# Reading a Nanobody Interface on Serine Protease Inhibitor Kazal-type 1

The target is serine protease inhibitor Kazal-type 1, a small secreted protein best known for restraining trypsin in the pancreas. The binder is a nanobody, a single antibody domain that usually recognizes its target through three variable loops, CDR1 to CDR3. Every structure and every outcome described here is computed; none has been measured in a laboratory.

Residues are numbered sequentially along each chain as shown.

Target sequence: MSSYLQGCRGYTVVLNSQFPETSEYRTPNCNQYKLPGCPRDLSPVCGSDMATYPNECTLCMKIREDGHDIKIIRSGPC

Starting nanobody: QVQLVESGGGLVQAGGSLRLSCAASGSSLSKADMGWYRQAPGKQRELVAAIDFGDDAAYADSVKGRFTLSRDNAKNTVYLQMNSLKPEDTAVYYCNVLGPRQYWGQGTQVTVSS

Co-folded model of the target and the binder:
């Protein structure tokens, strides 16, 4: 089953890359963090907005600030 | 167009110190989240330090306690102070923004001899 778009009404289009390697398209687990405080550990992730985040918590802060979903497309920097 | 120019690299003995500079032109770094990366021959480029626009910094475990990232907005420059250098710190060092558009420069070579 290919991951591709479906219509607008009531659903978002989920585009998953199955191109393997280190690529990993996932939702950050933001519920585990007590925002706005984030740890200072450098465990970078690459967001679906193509920005590098020092760690998942900082990506979650961006989601909170912008009000838009950002997925993790892989571990490590873009 | 934004340009980032790295400098301050060189040859240094183990235990020594270097301060790298990343000077920007074409845009202000004052609102940018910045990172320092390094790439040793045959290895993937790794992010070793990052600083947000509020000057809060994060470091990879391999450099924590030895490297300090700072920003001077008046000079539109970020710095990486590297102390207690080890041979395994040998690499080309690059700075860049963490945002979606990236501006890779030539990098600056750091070579740490034992």
């Amino acid at each position: 089953m290919s991951s591709y778009l479906q219509g607008c009404r009531g659903y978002t289009v989920v585009l998953n890359s199955q191109f393997p390697e280190t690529s990993e398209y996932r939702t950050p687990n933001c519920n585990q963090y007590k925002l706005p405080g984030c740890p200072r550990d450098l465990s970078p992730v690459c967001g679906s907005d193509m920005a590098t985040y020092p760690n998942e918590c900082t990506l979650c802060m961006k989601i909170r600030e912008d009000g838009h979903d950002i997925k993790i497309i892989r571990s490590g920097p873009c | 167009q934004v340009q980032l120019v790295e400098s301050g690299g060189g040859l240094v003995q183990a235990g020594g110190s270097l301060r790298l500079s990343c000077a920007a032109s074409g845009s202000s770094l004052s609102k940018a989240d910045m990172g320092w990366y390094r790439q040793a021959p045959g290895k993937q480029r790794e992010l070793v330090a990052a600083i947000d626009f509020g000057d809060d910094a994060a470091y990879a475990d391999s450099v924590k306690g030895r490297f300090t990232l700072s920003r001077d907005n008046a000079k539109n420059t970020v710095y990486l102070q590297m102390n207690s250098l080890k041979p395994e710190d040998t690499a080309v060092y690059y700075c860049n923004v963490l945002g979606p558009r990236q501006y890779w420069g030539q990098g600056t070579q750091v070579t740490v001899s034992s």

The site on the target combines a short strand, Met50 to Thr52, with surrounding loops that supply Pro39 to Leu42, Pro44, Asp49, Pro54, Asn55 and Pro77. Thr58 adds a helical edge. Much of this surface is uncharged and rich in proline, but Arg40 and Asp41 put opposite charges side by side.

In the starting model, the binder's CDR3 lies along the strand. Its Leu98 pairs backbone to backbone with the target's Thr52 and rests against Thr52 and Pro54, while its Pro100 covers Met50. In CDR2, Ala50 meets Pro54, Ala58 touches Arg40 and Leu42, and Asp56 forms a salt bridge with Arg40. The framework contributes Tyr37 against Pro77, Leu47 against Leu42 and Pro44, and Lys64 in a salt bridge with Asp41.

Each variant below is compared with the parent, the best design so far.

## 1. Aspartate 56 to glutamate, leucine 98 to tyrosine

This variant pairs a CDR2 swap, aspartate 56 to glutamate, with a CDR3 swap, leucine 98 to tyrosine. It is predicted to bind far more weakly, so the parent stays. In the parent, Asp56 bridges to the target's Arg40, and Leu98 pairs with Thr52 and covers Pro54. The variant's model settles on no trustworthy placement, so no new contacts can be read. Glutamate keeps the negative charge, so the bulkier, more polar tyrosine may be the harder change to absorb, though the pair cannot be separated.

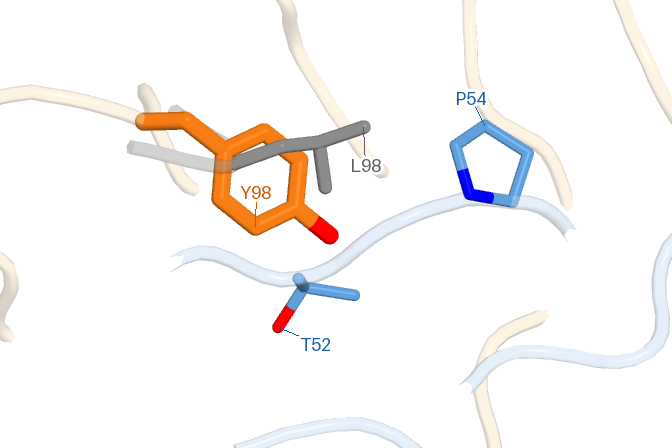
Leucine 98 to tyrosine, laid onto the earlier design's pose, with the old side chain gray, the new one orange and the target's Thr52 and Pro54 blue. Each close-up shows one of several predicted models, with close polar atoms joined by dashes; the description keeps to bonds found in a majority of the models.

## 2. Tyrosine 59 to tryptophan, proline 100 to phenylalanine

Here tyrosine 59 in CDR2 becomes tryptophan and proline 100 in CDR3 becomes phenylalanine. The variant is predicted to bind far more weakly, and the parent is kept. Tyr59 makes only marginal contact with the target's Arg40 and Leu42, whereas Pro100 sits against Met50. Neither replacement can be placed reliably. Both swaps add aromatic bulk, which this closely fitted surface may not accommodate, but the model doesn't show which one does the harm.

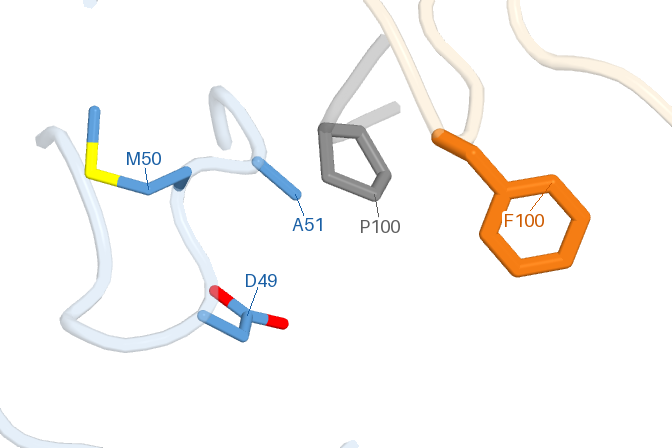
Proline 100 to phenylalanine, laid onto the earlier design's pose, near the target's Asp49, Met50 and Ala51.

## 3. Leucine 98 to aspartate, glycine 99 to aspartate

Two neighbors in CDR3, leucine 98 and glycine 99, both become aspartate. Predicted binding is far weaker, and the parent carries on unchanged. Leu98 is the residue that pairs with the target's Thr52 and covers Pro54; Gly99 lies close to Met50 and Ala51 with little contact of its own. The predicted complex loses its definition. A likely reason is charge: two carboxylates replace a greasy side chain and a bare glycine beside a largely uncharged strand.

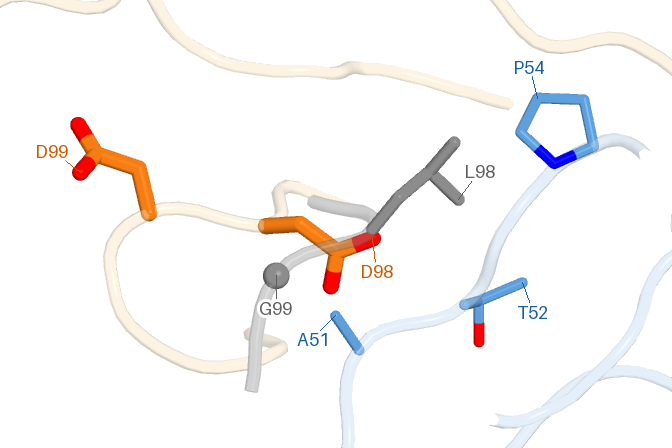
Leucine 98 and glycine 99 to aspartate, laid onto the earlier design's pose, with the target's Ala51, Thr52 and Pro54.

## 4. Alanine 32 to serine, phenylalanine 53 to proline

This variant changes alanine 32 in CDR1 to serine and phenylalanine 53 in CDR2 to proline. It is predicted to bind more tightly and becomes the new parent. Yet neither position has a lasting contact with the target, before or after. The one recorded change is a loss: framework Lys64 gives up its salt bridge with the target's Asp41. The contacts therefore don't explain the gain, and the two swaps share whatever credit is due.

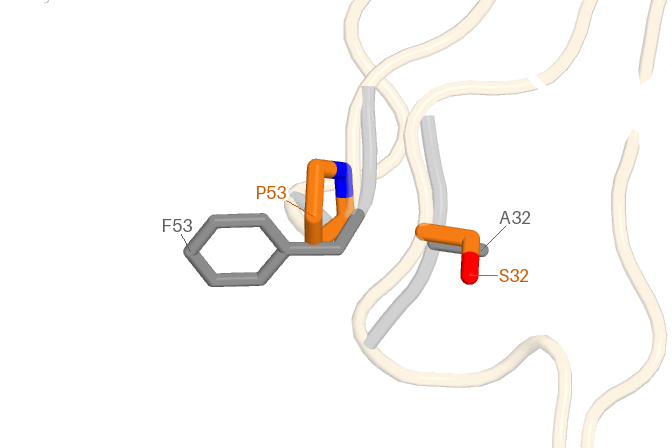
Alanine 32 to serine and phenylalanine 53 to proline, with the old binder laid onto the new pose and no target residue close enough to be drawn.

## 5. Aspartate 56 to serine, proline 100 to isoleucine

Aspartate 56 in CDR2 becomes serine, and proline 100 in CDR3 becomes isoleucine. The result is predicted to bind far more weakly; the parent remains. Asp56 both touches the target's Arg40 and bridges to it, while Pro100 rests on Met50. No dependable arrangement replaces these contacts. Serine is polar but uncharged, so it cannot answer the arginine's positive charge, a plausible part of the loss. The share due to isoleucine stays unknown.

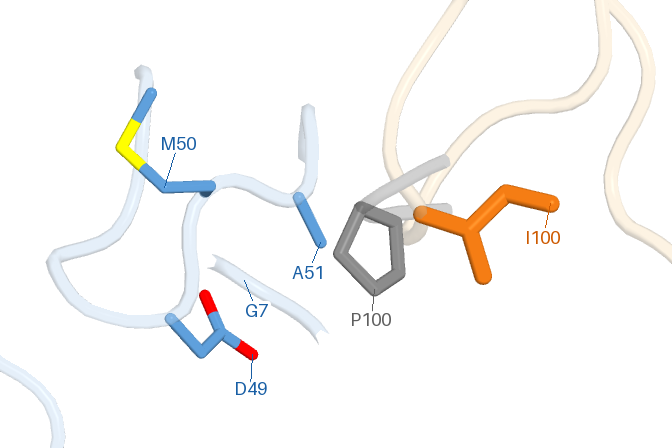
Proline 100 to isoleucine, laid onto the earlier design's pose, near the target's Gly7, Asp49, Met50 and Ala51.

## 6. Tyrosine 59 to methionine, leucine 98 to tyrosine

Tyrosine 59 in CDR2 becomes methionine, and leucine 98 in CDR3 again becomes tyrosine, now with a different partner. Predicted binding is far weaker, and the parent is retained. Tyr59 only grazes the target's Arg40 and Leu42, but Leu98 holds Thr52 and Pro54. The model finds no convincing pose for the variant. As before, tyrosine's size and polarity may suit leucine's place poorly, though methionine 59 could also contribute.

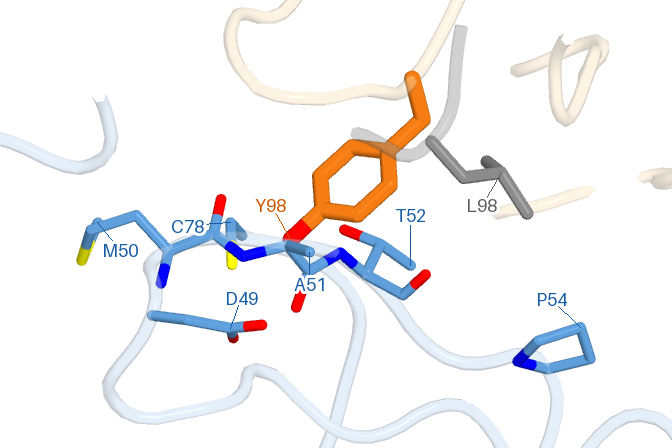
Leucine 98 to tyrosine, laid onto the earlier design's pose, near the target's Asp49, Met50, Ala51, Thr52, Pro54 and Cys78.

## 7. Aspartate 33 to threonine, tyrosine 59 to phenylalanine

Aspartate 33 in CDR1 becomes threonine, and tyrosine 59 in CDR2 becomes phenylalanine. This variant is predicted to bind more tightly and is the new parent. Asp33 had no steady contact; Thr33 reaches the target, its side chain hydrogen bonding to the backbone of Thr52 while it rests on Thr52 and Pro54. Phe59 now pairs through its backbone with Arg40 and Leu42.

The whole pose shifts too. Framework Gln44 and Leu47 gain contacts with Asn16, Gln18 and Phe19, while Tyr37 and Leu47 let go of Pro77, and Leu47 also leaves Pro44. Exchanging a charged side chain for a small, neutral one probably suits this uncharged patch, but the two swaps arrive together and share the credit.

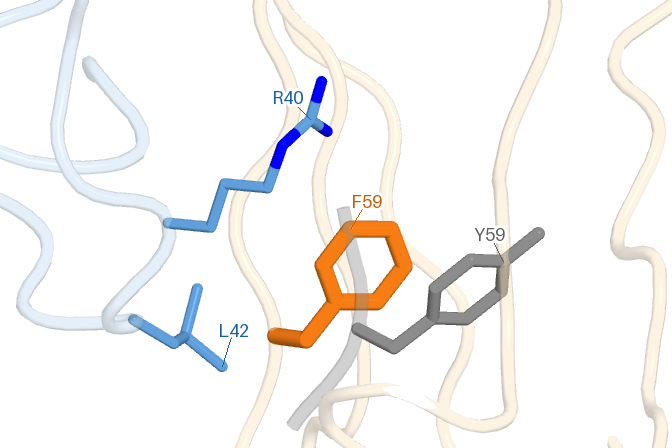
Tyrosine 59 to phenylalanine, with the target's Arg40 and Leu42.

## 8. Isoleucine 51 to arginine, leucine 98 to tyrosine

Isoleucine 51 in CDR2 becomes arginine, alongside another leucine 98 to tyrosine swap in CDR3. The variant is predicted to bind far more weakly, leaving the parent in place. Ile51 makes slight contact with the target's Pro54; Leu98 still bonds through its backbone to Thr52 and lies against it. Neither new side chain gets a believable position. Arginine brings charge and length beside a proline, a doubtful match, and tyrosine 98 again appears in a failing pair.

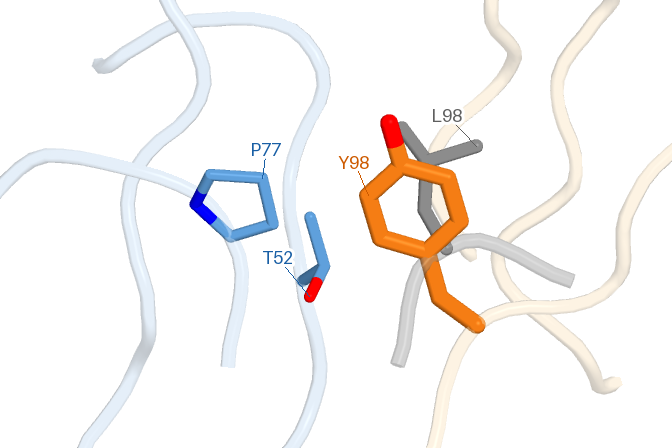
Leucine 98 to tyrosine, laid onto the earlier design's pose, with the target's Thr52 and Pro77.

## 9. Aspartate 56 to threonine, alanine 57 to aspartate

In CDR2, aspartate 56 becomes threonine and its neighbor alanine 57 becomes aspartate, moving the negative charge along by one position. Predicted binding is weaker, and the parent stays. In the shifted parent pose, Asp56 rests on the target's Thr58, and Thr56 does the same. Asp57 gains a salt bridge with Arg40, which Ala57 scarcely met. Elsewhere, Gln44 loses Asn16. That modest loss hardly accounts for the result, so the contacts leave it largely unexplained.

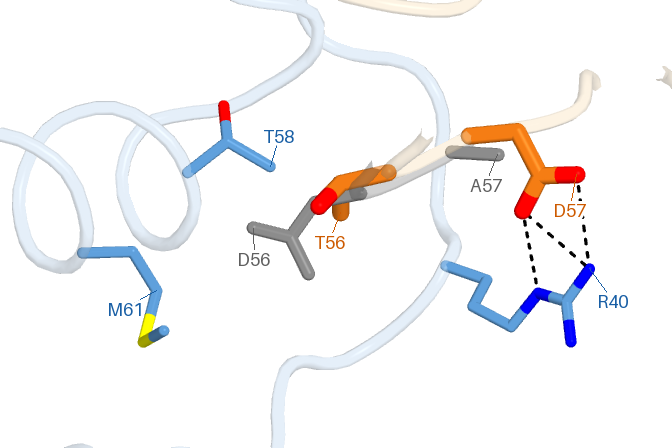
Aspartate 56 to threonine and alanine 57 to aspartate, with the target's Arg40, Thr58 and Met61.

## 10. Aspartate 52 to histidine, leucine 98 to arginine

Aspartate 52 in CDR2 becomes histidine, and leucine 98 in CDR3 becomes arginine. This variant is predicted to bind far more weakly, so the parent is unchanged. Asp52 lies against the target's Pro54, and Leu98 holds Thr52 by backbone bond and side-chain contact. The new model offers no reliable interface. Putting a long, charged arginine where a greasy leucine sits is a likely problem, although histidine 52 is never tested apart from it.

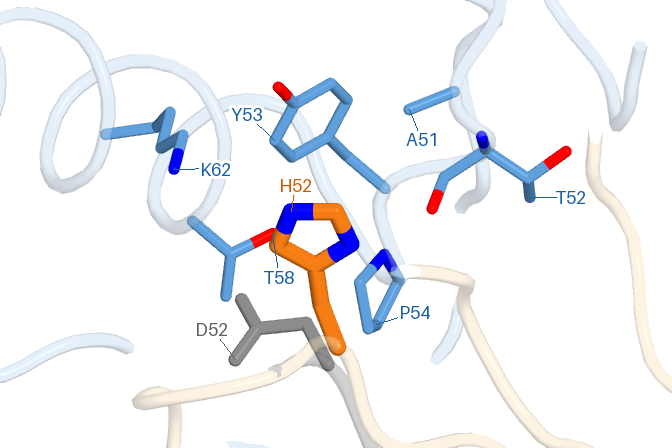
Aspartate 52 to histidine, with the target's Ala51, Thr52, Tyr53, Pro54, Thr58 and Lys62.

## 11. Alanine 50 to methionine, glycine 99 to leucine

Alanine 50 in CDR2 becomes methionine, and glycine 99 in CDR3 becomes leucine. Predicted binding drops by a large margin, and the parent holds. Ala50 fits against the target's Pro54, while Gly99 comes near Thr52 and Cys78 without firm contact. After the swaps, the binder's placement is too uncertain to interpret. Both new side chains are hydrophobic, so size is the likelier objection than chemistry: each is much larger than the residue it replaces.

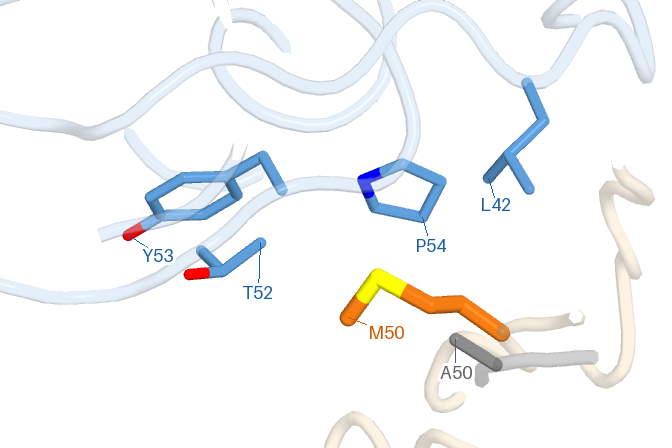
Alanine 50 to methionine, with the target's Leu42, Thr52, Tyr53 and Pro54.

## 12. Threonine 33 to isoleucine

A single CDR1 swap turns threonine 33 into isoleucine. The variant is predicted to bind far more weakly, and the parent is kept. Thr33 hydrogen bonds through its side chain to the backbone of the target's Thr52 and touches Thr52 and Pro54; Ile33 keeps only Pro54. Isoleucine's side chain cannot hydrogen bond, which probably contributes.

The pose also shifts. Leu47 gives up Gln18 and Phe19 but regains Pro44, Gln44 leaves Asn16, and Leu98 recovers backbone pairing with Thr52 and contact with Pro54. With gains beside losses, the size of the drop isn't fully explained.

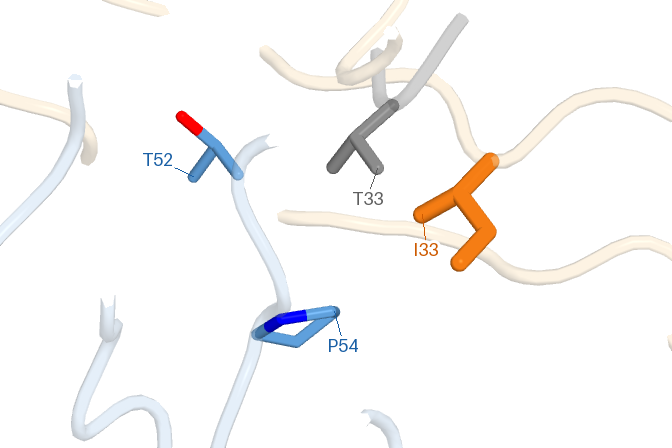
Threonine 33 to isoleucine, with the target's Thr52 and Pro54.

## 13. Alanine 58 to tyrosine

Alanine 58 in CDR2 becomes tyrosine, alone. The variant is predicted to bind more tightly and becomes the parent. Ala58 touches the target's Arg40, Leu42 and Pro54; Tyr58 keeps all of these and extends to Pro39 and Thr58. A large aromatic side chain plausibly suits this mix of prolines, leucine and arginine.

As the pose shifts, Leu47 regains Pro44 and Pro77, and Asp56 restores its salt bridge with Arg40. In exchange, Gln44 leaves Asn16, and Thr33 loses its hydrogen bond and contact with Thr52. That bond is evidently not indispensable in the model.

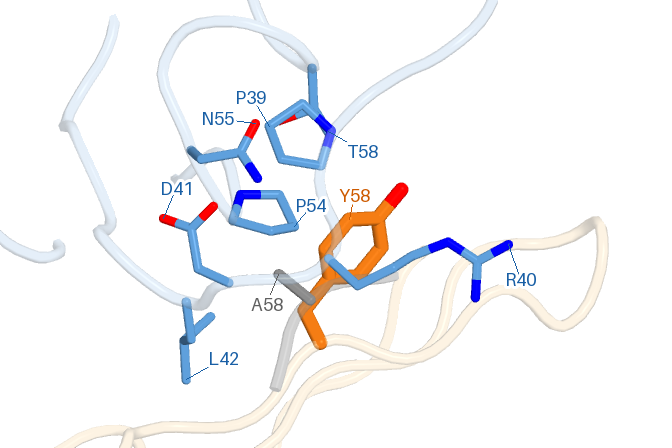
Alanine 58 to tyrosine, with the target's Pro39, Arg40, Asp41, Leu42, Pro54, Asn55 and Thr58.

## 14. Alanine 57 to glutamate, proline 100 to glutamine

Alanine 57 in CDR2 becomes glutamate, and proline 100 in CDR3 becomes glutamine. The variant is predicted to bind more weakly; the parent remains. Glu57 stays as marginal to the target's Arg40 as Ala57 was, so its added charge earns no salt bridge. Gln100 keeps only a faint touch on Met50, where Pro100 sat firmly, and Leu47 loses Pro77. Polar glutamine is probably a poorer partner for greasy methionine, though the swaps are not separated.

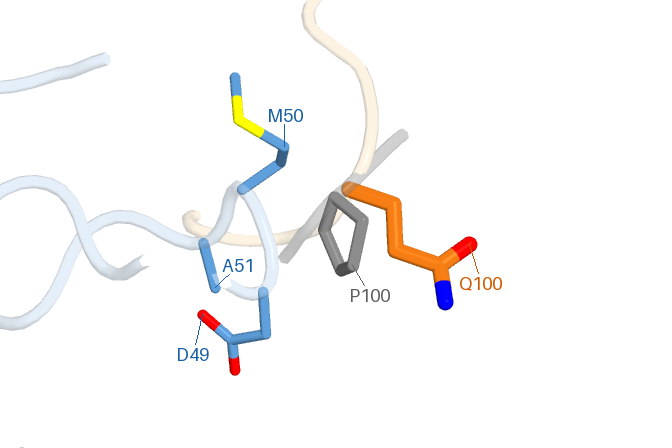
Proline 100 to glutamine, with the target's Asp49, Met50 and Ala51.

## 15. Tyrosine 58 to glutamate, proline 100 to methionine

Tyrosine 58 in CDR2 becomes glutamate, and proline 100 in CDR3 becomes methionine. Predicted binding is far weaker, and the parent stands. Tyr58 spans the target's Pro39, Arg40, Leu42, Pro54 and Thr58, and Pro100 covers Met50. The variant yields no interface worth reading. Glutamate could in principle attract Arg40, but it lacks the aromatic ring that lies over the surrounding residues, a likely cost. Methionine 100 may add to it.

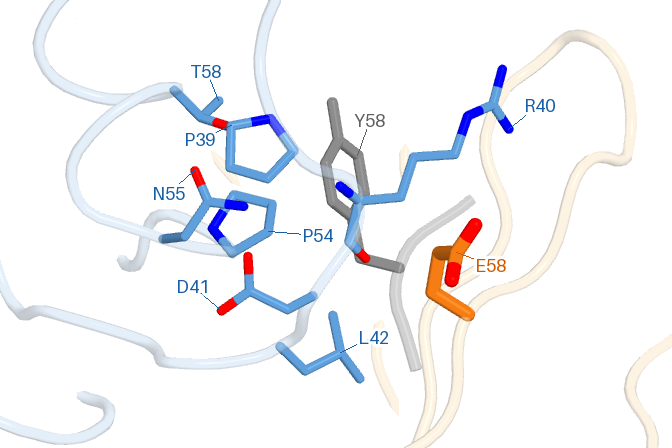
Tyrosine 58 to glutamate, with the target's Pro39, Arg40, Asp41, Leu42, Pro54, Asn55 and Thr58.

## 16. Leucine 98 to glutamine

Leucine 98 in CDR3 becomes glutamine, with no other change. The variant is predicted to bind far more weakly, so the parent is retained. Gln98 still touches the target's Thr52 and hydrogen bonds to its backbone, but now through the side chain; the backbone-to-backbone pairing of Leu98 is gone. Nearby, Pro100 loses Met50. Glutamine's polarity probably disturbs how this loop lies on the strand, and a substitute hydrogen bond doesn't make up for it.

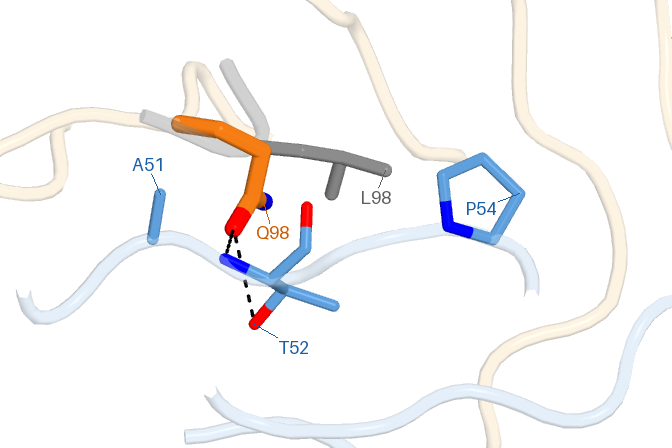
Leucine 98 to glutamine, with the target's Ala51, Thr52 and Pro54.

## 17. Glycine 99 to tryptophan, proline 100 to phenylalanine

Glycine 99 and proline 100, adjacent in CDR3, become tryptophan and phenylalanine. The variant is predicted to bind more weakly, and the parent is kept. On contacts alone this is surprising: Trp99 covers the target's Asp49, Met50 and Ala51, where Gly99 had little hold, and Phe100 stays on Met50 while adding a backbone pairing with it. Nothing in the contacts explains the loss. Added aromatic surface evidently isn't enough by itself.

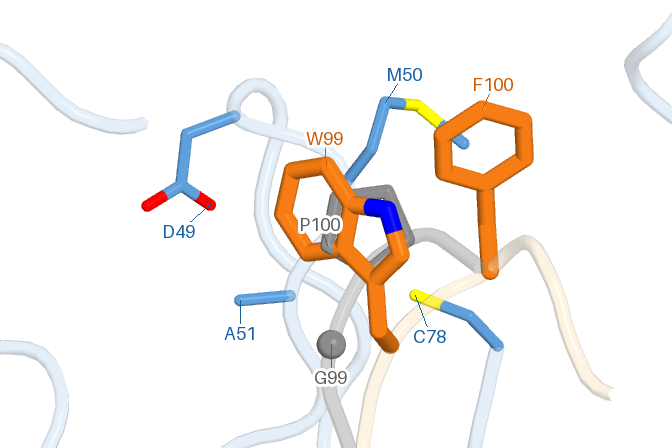
Proline 100 to phenylalanine and glycine 99 to tryptophan, with the old binder laid onto the new pose and the target's Asp49, Met50, Ala51 and Cys78.

## The best design

The best design is the parent that emerges from the alanine 58 to tyrosine swap. It also carries serine 32, threonine 33, proline 53 and phenylalanine 59, and it is predicted to bind far more tightly than the starting nanobody.

Final nanobody: QVQLVESGGGLVQAGGSLRLSCAASGSSLSKSTMGWYRQAPGKQRELVAAIDPGDDAYFADSVKGRFTLSRDNAKNTVYLQMNSLKPEDTAVYYCNVLGPRQYWGQGTQVTVSS

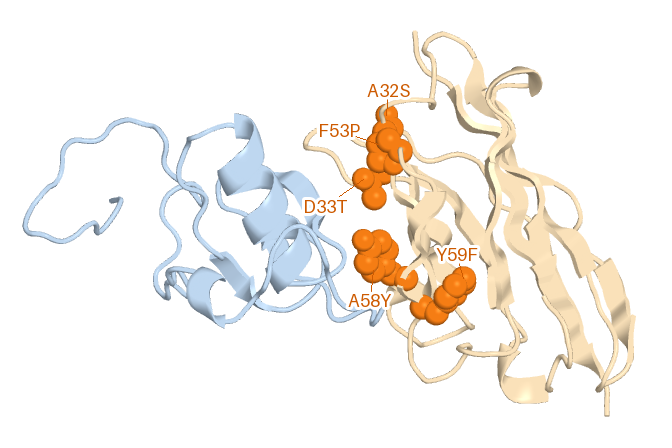
The whole final complex, with the target pale blue, the binder pale orange and the side chains that differ from the start shown as orange spheres.

## What this target wants from a binder

The predictions favor a binder that lays a compact, mostly hydrophobic CDR3 along the target's Met50 to Thr52 strand. Leucine at position 98 is the clearest requirement: glutamine alone is costly there, and tyrosine, aspartate and arginine all appear in failing pairs. Proline 100 looks well matched to Met50, but its replacements were always tested with another swap, so that preference is less certain. The same caution applies to keeping glycine at 99 and alanine at 50, where larger side chains appear only in weaker pairs.

Around Arg40, position 58 favors a broad aromatic side chain. Tyrosine earns that credit on its own, while glutamate fails in company. An acidic residue at 56 can bridge to Arg40, and the predictions lean toward keeping aspartate, although every alternative there came with a partner. Moving or adding acid at 57 shows no benefit. Phenylalanine at 59 belongs to a successful pair, whereas tryptophan and methionine belong to failing ones.

At position 33, facing Pro54 and sometimes Thr52, threonine is favored over isoleucine. Its advantage over aspartate is shared with phenylalanine 59. Serine 32 and proline 53 help as a pair, for reasons the contacts don't reveal.

What the predictions advise against is charge or extra polarity at position 98, and bulk added for its own sake. A new salt bridge or a larger contact surface can still accompany weaker predicted binding, so a swap is best judged by how the whole interface responds.